# Substitutions in a nanobody designed against a tail assembly chaperone

Target, the Arequatrovirus tail assembly chaperone: MASYSLDDIRAAADAKYSSTDITVDEKTTARLLNPLRLSKEKREELQGIQDRMDSEGVDQEALLAEAIMIVVDHPVKGKALLKAVAGDLAVLAQIFNTYIEGAQVGEASASAA

Starting nanobody binder, numbered sequentially: QVQLQESGGGLVQAGGSLRLSCAASAALSDILYVGWYRQAPGKERAAAAAAFLQLFTSAADSVKGRFTISRDNAKNTVYLQMNSLKPEDTAVYYCAAKVVDRSGTKYWGQGTQVTVSS

Predicted complex (target, then binder):
Amino acid sequence: MASYSLDDIRAAADAKYSSTDITVDEKTTARLLNPLRLSKEKREELQGIQDRMDSEGVDQEALLAEAIMIVVDHPVKGKALLKAVAGDLAVLAQIFNTYIEGAQVGEASASAA
Amino acid sequence: QVQLQESGGGLVQAGGSLRLSCAASAALSDILYVGWYRQAPGKERAAAAAAFLQLFTSAADSVKGRFTISRDNAKNTVYLQMNSLKPEDTAVYYCAAKVVDRSGTKYWGQGTQVTVSS
């Protein structure tokens, strides 16, 4: 009969569903939470971006910045990251590509190719 | 300039399932948004399901719980799994995508017919 503490289970989840950590400077790391670690409310906020992305003339930079603020562990860290990115859409896109690749734990390894 | 091609449409009985495929000429990592849209006879084209950043998905209320969007990055292909199909789901289904850029251009596939008989 196996018995596990909640702390043991939490530690296993932390290891398996890890965040994407982006070092902004020597004192600041923005932690983008694994999607399975987001609250229901945060997941619903991200789903709302779908409708807005479908619109004509959408500001992709603004929507990606909003997505950062939704998934980041702490708003101050997210704002520091966005300030350092300074509106560079290519860097924003690459942040999300890195985040997506890190978040695919447990999926088929299609992205490894 | 992205090319999209749908496949997997056809005739299916009510209650059945189909999986649509959308093959993209660009890597899925370059795609900011991908959506499945449908146009029923006499209706305007409407969104059915979508994914933002290949990760955050949504679906229209009429198909929620029945339609699921997924992807295969190695094949540059996005899927729409359609379960518990109803005659009301009969439509031409299109995939569309936006890439990361400042143009906002939405690229469209040619469409694939789905017909659900009662």
């Amino acid at each position: 009969m196996a018995s596990y503490s909640l702390d043991d289970i939490r530690a296993a989840a932390d290891a398996k569903y890890s965040s994407t950590d982006i070092t902004v400077d020597e004192k600041t790391t923005a932690r983008l939470l694994n999607p399975l670690r987001l609250s229901k409310e945060k997941r619903e906020e991200l789903q709302g971006i779908q409708d807005r992305m479908d619109s004509e003339g959408v500001d992709q930079e603004a929507l990606l910045a909003e997505a950062i603020m939704i998934v980041v562990d702490h708003p101050v860290k997210g704002k520091a990251l966005l300030k350092a990115v300074a509106g560079d859409l290519a860097v924003l896109a690459q942040i999300f590509n890195t985040y997506i690749e890190g978040a695919q734990v447990g999926e088929a390894s299609a992205s490894a190719a | 300039q992205v090319q999209l091609q749908e496949s997997g449409g056809g005739l299916v009985q009510a209650g059945g399932s189909l999986r649509l495929s959308c093959a993209a000429s660009a890597a899925l990592s370059d795609i900011l948004y991908v959506g499945w849209y449908r146009q029923a006879p006499g209706k305007e084209r409407a969104a059915a399901a979508a994914a933002f950043l290949q990760l955050f998905t949504s679906a229209a209320d009429s198909v929620k719980g029945r339609f699921t969007i997924s992807r295969d990055n190695a094949k540059n292909t996005v899927y729409l799994q359609m379960n518990s199909l109803k005659p009301e789901d009969t439509a031409v289904y299109y995939c569309a995508a936006k890439v990361v850029d400042r143009s906002g251009t939405k690229y469209w596939g040619q469409g694939t017919q789905v017909t659900v008989s009662s």

All structures and binding outcomes here were computed, and none was measured.

## Trial 1: L53I + F56L

The L53I + F56L variant was predicted to bind worse than the starting design. In the binder's CDR2, Leu53 had rested against target Phe96 and Ile100, and Phe56 against target Leu46 and Tyr99. Although both replacements were hydrophobic, no reliable complex emerged, suggesting that shape mattered too.

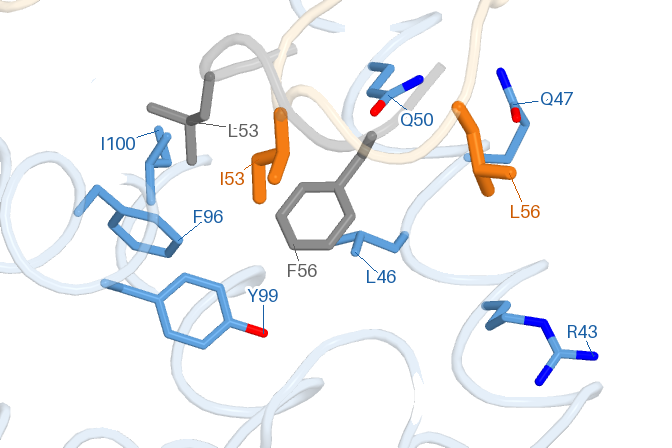
L53I and F56L near target Leu46, Phe96, Tyr99 and Ile100, with old side chains gray, new ones orange and target residues blue. Here and below, any dashes link polar atoms that lie close in one sampled model; the discussion ignores those that don't recur across predictions.

## Trial 2: F56D + T57S

F56D + T57S greatly weakened predicted binding, and the variant could not be placed with confidence. Binder Thr57 had only grazed target Gln47. The likelier cause was Asp56, a charge where a ring had met target Leu46 and Tyr99.

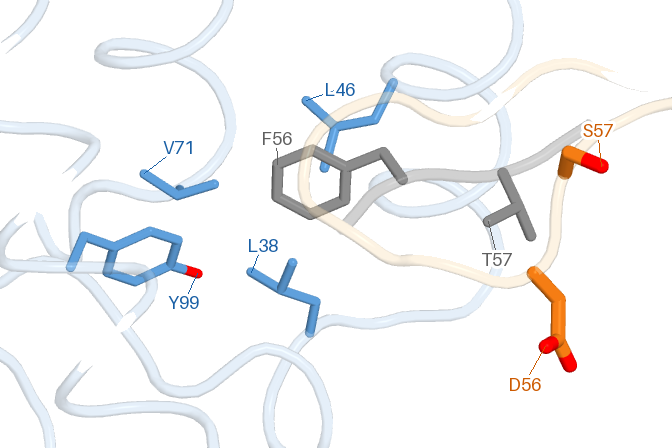
F56D and T57S, overlaid on the earlier design's pose, near target Leu38, Leu46 and Tyr99.

## Trial 3: F56G + K106R

The F56G + K106R variant's affinity was estimated to be lower than that of the current lead, still the starting design. In CDR3, Arg106 preserved the lysine's salt bridge and backbone hydrogen bond to target Asp54. Gly56 made no lasting contact and the binder shifted, implicating the missing ring.

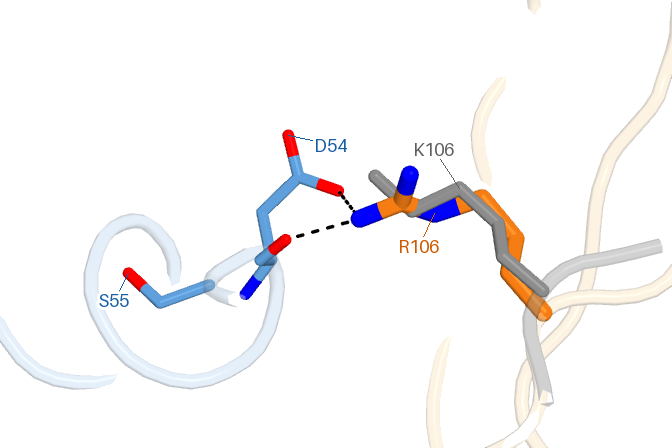
K106R beside target Asp54 and Ser55.

## Trial 4: F56L + R102P

With F56L + R102P, the target was expected to be held more weakly. CDR3's Arg102 had formed a salt bridge with target Glu61, hydrogen-bonded to the Gly87 backbone and touched Leu89. Proline could supply neither polar interaction, Leu56 lacked the aromatic ring, and the binding mode became uncertain.

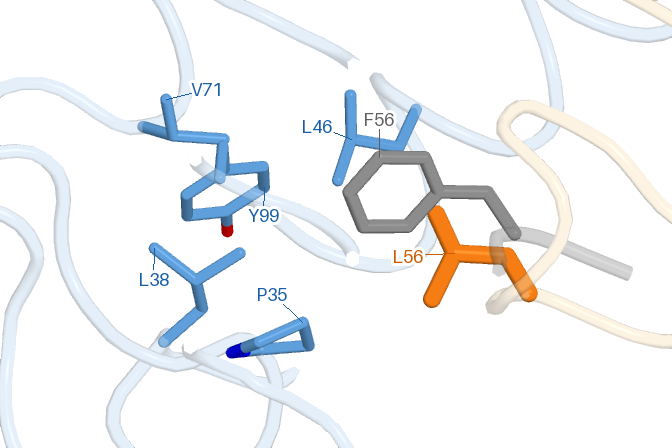
F56L near target Pro35, Leu38, Leu46 and Tyr99.

## Trial 5: F52Q + L53I

The F52Q + L53I variant bound worse in the model, with no dependable pose. CDR2's Phe52 had lain among target Ile49, Gln50, Met53, Leu64 and Ala67. Polar glutamine probably suited this mostly hydrophobic patch poorly, though Ile53 may have contributed.

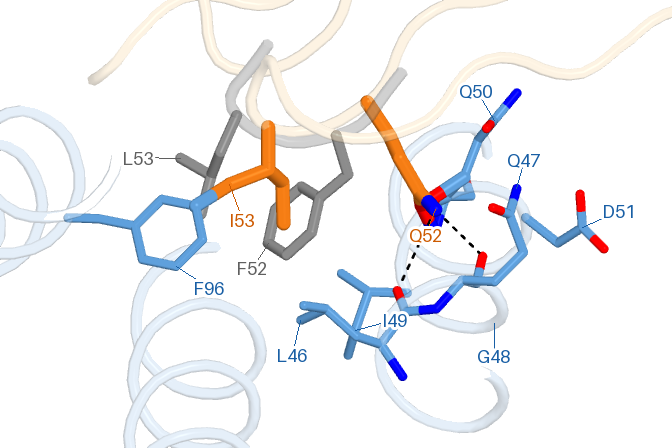
F52Q and L53I near target Ile49, Gln50 and Phe96.

## Trial 6: F52M + R102E

F52M + R102E sharply weakened computed binding and left the complex unresolved. Binder Met52 was hydrophobic but lacked the flat ring, while Glu102 put a negative charge where arginine had paired with target Glu61. Either could have been responsible.

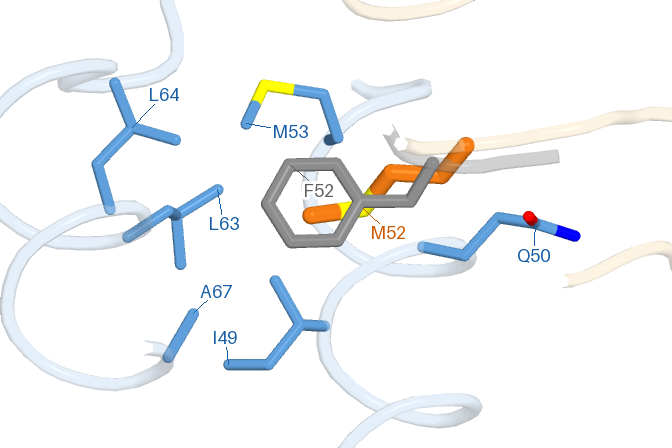
F52M near target Ile49, Met53, Leu64 and Ala67.

## Trial 7: L32V + K98R

The L32V + K98R variant's affinity was estimated to be higher, and it became the current lead. In CDR3, Arg98 kept the lysine's hydrogen bonds to the backbone of target Met53 and Ser55 and also leaned against Met53. In CDR1, the smaller Val32 retained target Leu64 but gave up Met53 and Gln60.

Binder Phe56 also reached target Leu38, while Arg102 lost its salt bridge to target Glu61. Closer packing by Arg98 may have helped, but neither substitution was isolated.

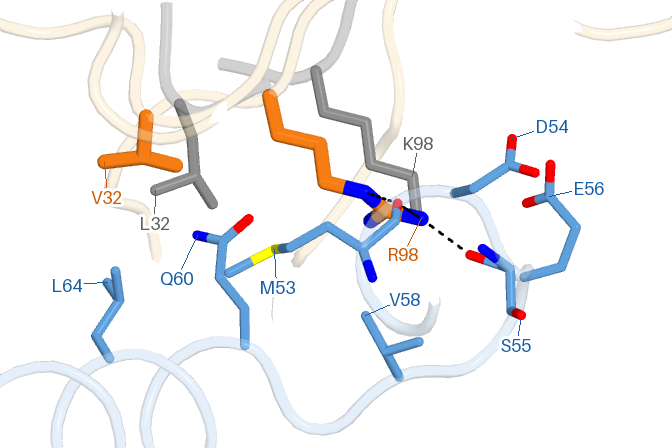
K98R and L32V near target Met53, Ser55, Gln60 and Leu64.

## Trial 8: A51V + S58A

With A51V + S58A, the target was expected to be held far more weakly. Binder position 51 only brushed target Gln50 before and after, whereas Ala58 touched Gln50 without the serine's hydrogen bond. Binder Ser29 and Val32 also lost contact with target Asn97 and Leu64, respectively. The missing hydroxyl may have mattered, but hardly explained so large a drop.

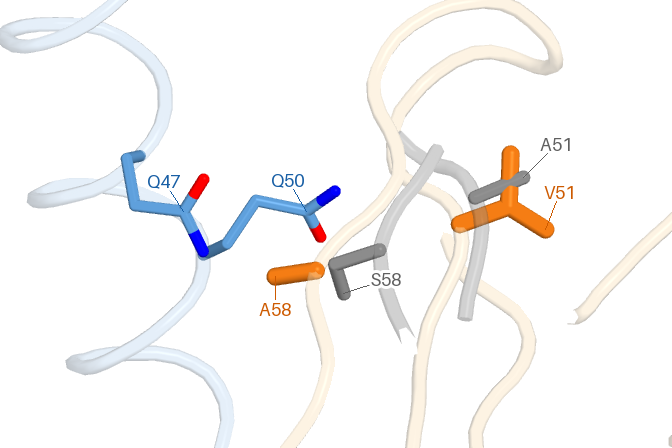
S58A and A51V near target Gln47 and Gln50.

## Trial 9: S29K + Y33S

The S29K + Y33S variant was predicted to bind about as well as the current lead and was not retained. In CDR1, Lys29 lost the serine's hydrogen bond to target Asn97, and Ser33 only skimmed Gln50 and Met53, whereas tyrosine had lain against Met53 and Asp54. Both original side chains appeared dispensable, perhaps because CDR2 gained other contacts.

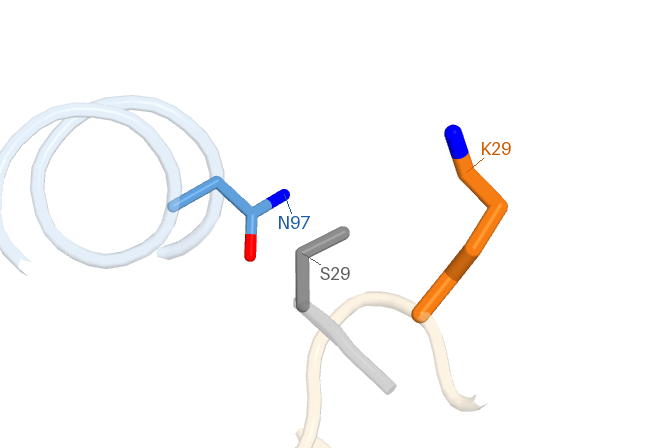
S29K beside target Asn97.

## Trial 10: L53G + R98Q

L53G + R98Q greatly weakened predicted binding, and no credible pose remained. Binder Gly53 had no side chain to cover target Phe96 and Ile100. The shorter, neutral Gln98 may also have failed to reach the backbone of target Met53 and Ser55.

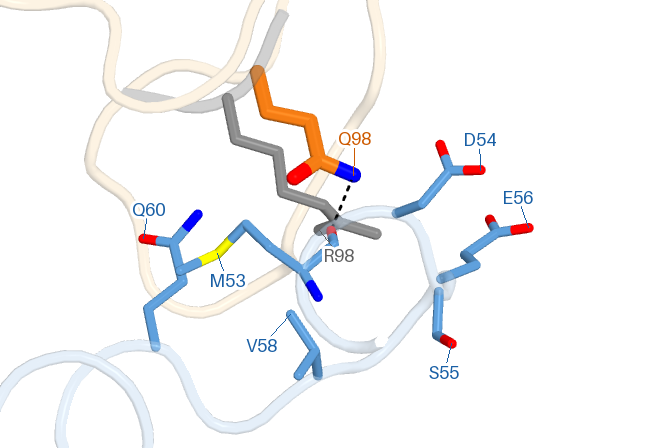
R98Q near target Met53, Asp54 and Ser55.

## Trial 11: V100I + G104F

The V100I + G104F variant's affinity was estimated to be higher, making it the current lead. In CDR3, Ile100 kept the valine's contacts with target Leu64, Leu89 and Ala93 and added Phe96. Gly104 had scarcely reached target Gln60, whereas Phe104 lay against Met53, Val58 and Gln60. Together, the larger side chains probably buried more hydrophobic surface.

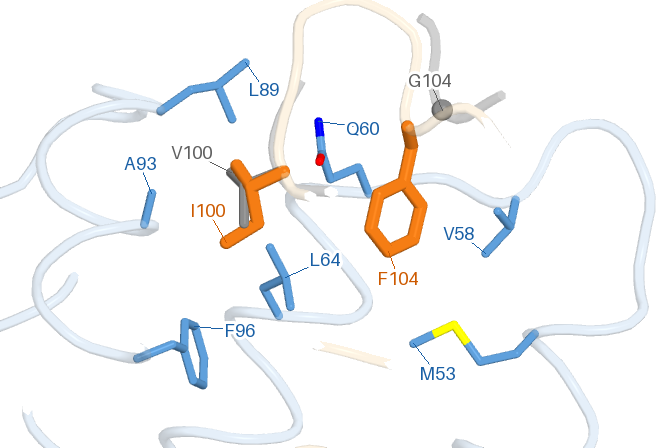
V100I and G104F near target Met53, Val58, Gln60, Leu89 and Phe96.

## Trial 12: A50T + F56L

With A50T + F56L, the target was expected to be held far more weakly, and the pose was unreliable. Binder Ala50 had been marginal to target Gln50, while Phe56 had contacted target Pro35, Leu38 and Leu46. Leucine plausibly filled that site poorly, although crowding by Thr50 could not be excluded.

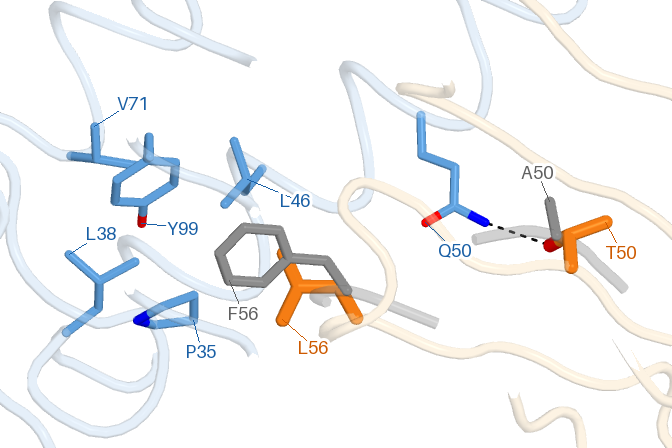
F56L and A50T near target Pro35, Leu38, Leu46 and Gln50.

## Trial 13: S29N + Y33R

The S29N + Y33R variant was predicted to bind better and became the current lead. Binder Arg33 kept the tyrosine's contact with target Met53 and added a hydrogen bond to Gln50 and a salt bridge to Asp54. Binder Asn29 lost the serine's hydrogen bonds to target Asn97 and Glu101, while Asp30 gained contact with target Ala93. Charge pairing by Arg33 was the likelier benefit, though it was not tested alone.

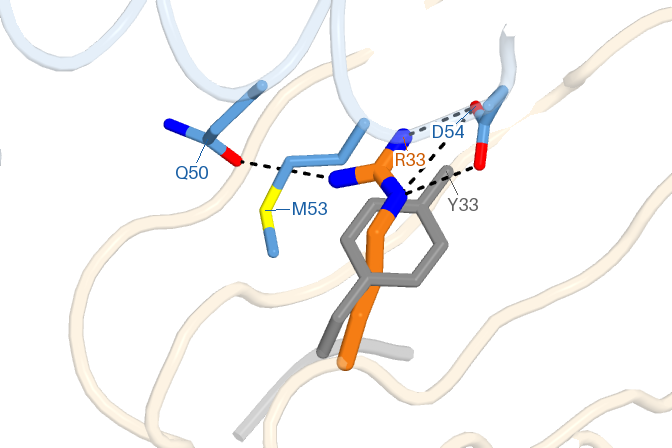
Y33R beside target Gln50, Met53 and Asp54.

## Trial 14: F56M + F104N

F56M + F104N severely weakened modelled binding, leaving no trustworthy complex. In the current lead, binder Phe56 touched target Pro35, Leu38, Leu46 and Tyr99, and Phe104 touched target Gln60, Glu61, Leu64 and Leu89. Flexible methionine and small, polar asparagine presumably could not reproduce this packing.

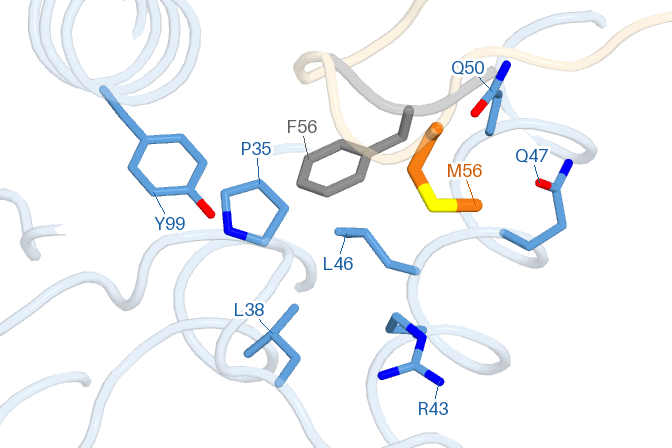
F56M near target Pro35, Leu38, Leu46 and Tyr99.

## Trial 15: R98K + F104G

The R98K + F104G variant's affinity was estimated to be far below that of the current lead, and its pose was uncertain. Both substitutions restored starting residues. By then binder Arg98 contacted only target Gln60, so removal of the broadly engaged Phe104 ring seemed the larger loss.

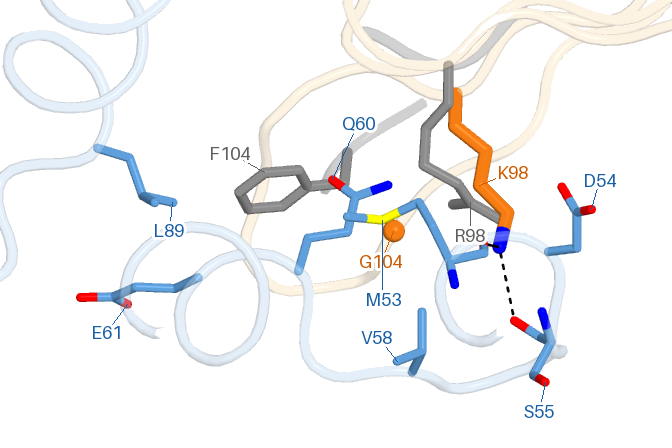
R98K and F104G near target Met53, Gln60, Glu61 and Leu89.

## Trial 16: F52H + I100D

With F52H + I100D, the target was expected to be held far more weakly, and no convincing pose was found. Binder His52 offered a smaller, more polar ring to the patch around target Ile49 and Met53. Binder Asp100 introduced a charge where isoleucine had met target Leu64, Leu89 and Ala93. Both were probably costly to bury.

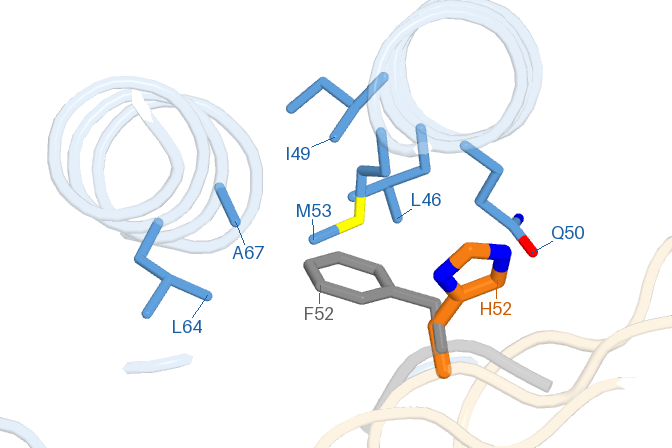
F52H, overlaid on the earlier design's pose, near target Ile49, Met53, Leu64 and Ala67.

## Trial 17: F56W + R98F

The F56W + R98F variant was predicted to bind far worse, without a well-defined complex. Binder Trp56 was aromatic but possibly too bulky for the site at target Leu38 and Leu46. Phe98 also replaced a flexible, charged side chain beside target Gln60, so the cause remained ambiguous.

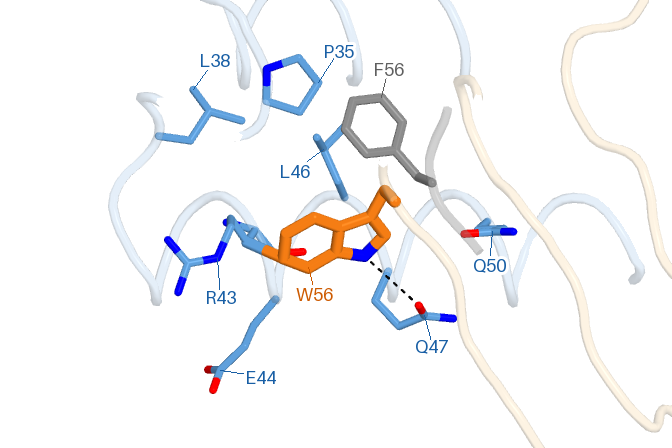
F56W near target Pro35, Leu38 and Leu46.

## Final design

The best design came from trial 13 and carried S29N + L32V + Y33R + K98R + V100I + G104F. It had a confidently modelled interface and far better predicted binding than the start.

Final sequence: QVQLQESGGGLVQAGGSLRLSCAASAALNDIVRVGWYRQAPGKERAAAAAAFLQLFTSAADSVKGRFTISRDNAKNTVYLQMNSLKPEDTAVYYCAARVIDRSFTKYWGQGTQVTVSS

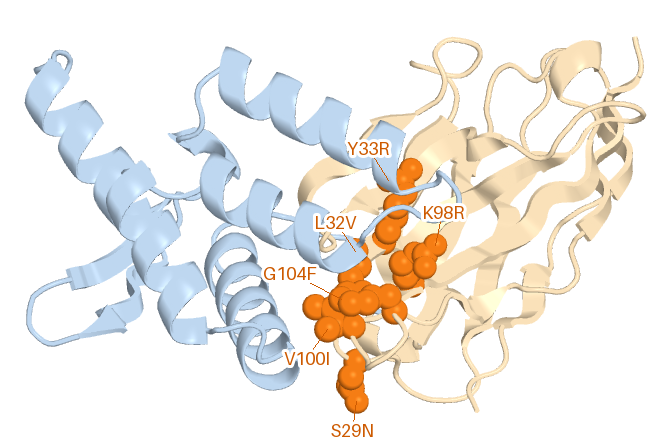
The final complex, with the target pale blue, the binder pale orange and side chains that differ from the start as orange spheres.

## What the predictions favored

The predictions favored well-fitted hydrophobic side chains against the target's helices. In CDR2, these were Phe52 against target Ile49, Met53, Leu64 and Ala67; Leu53 against target Phe96 and Ile100; and Phe56 against target Pro35, Leu38, Leu46 and Tyr99. In CDR3, Ile100 and Phe104 covered target Leu64 and Leu89.

Polar contacts centered on target Asp54, which paired with binder Arg33, Lys106 and framework Tyr37, and on target Gln50, which hydrogen-bonded to binder Arg33 and Ser58. Arginine appeared preferable at binder position 98, while position 29 tolerated change.

The predictions argued against charged or polar residues in the hydrophobic patches, and against replacing binder Phe52, Leu53, Phe56 or Phe104, even with similar side chains where those were tried. Because all substitutions came in pairs, each single-position preference remained an inference.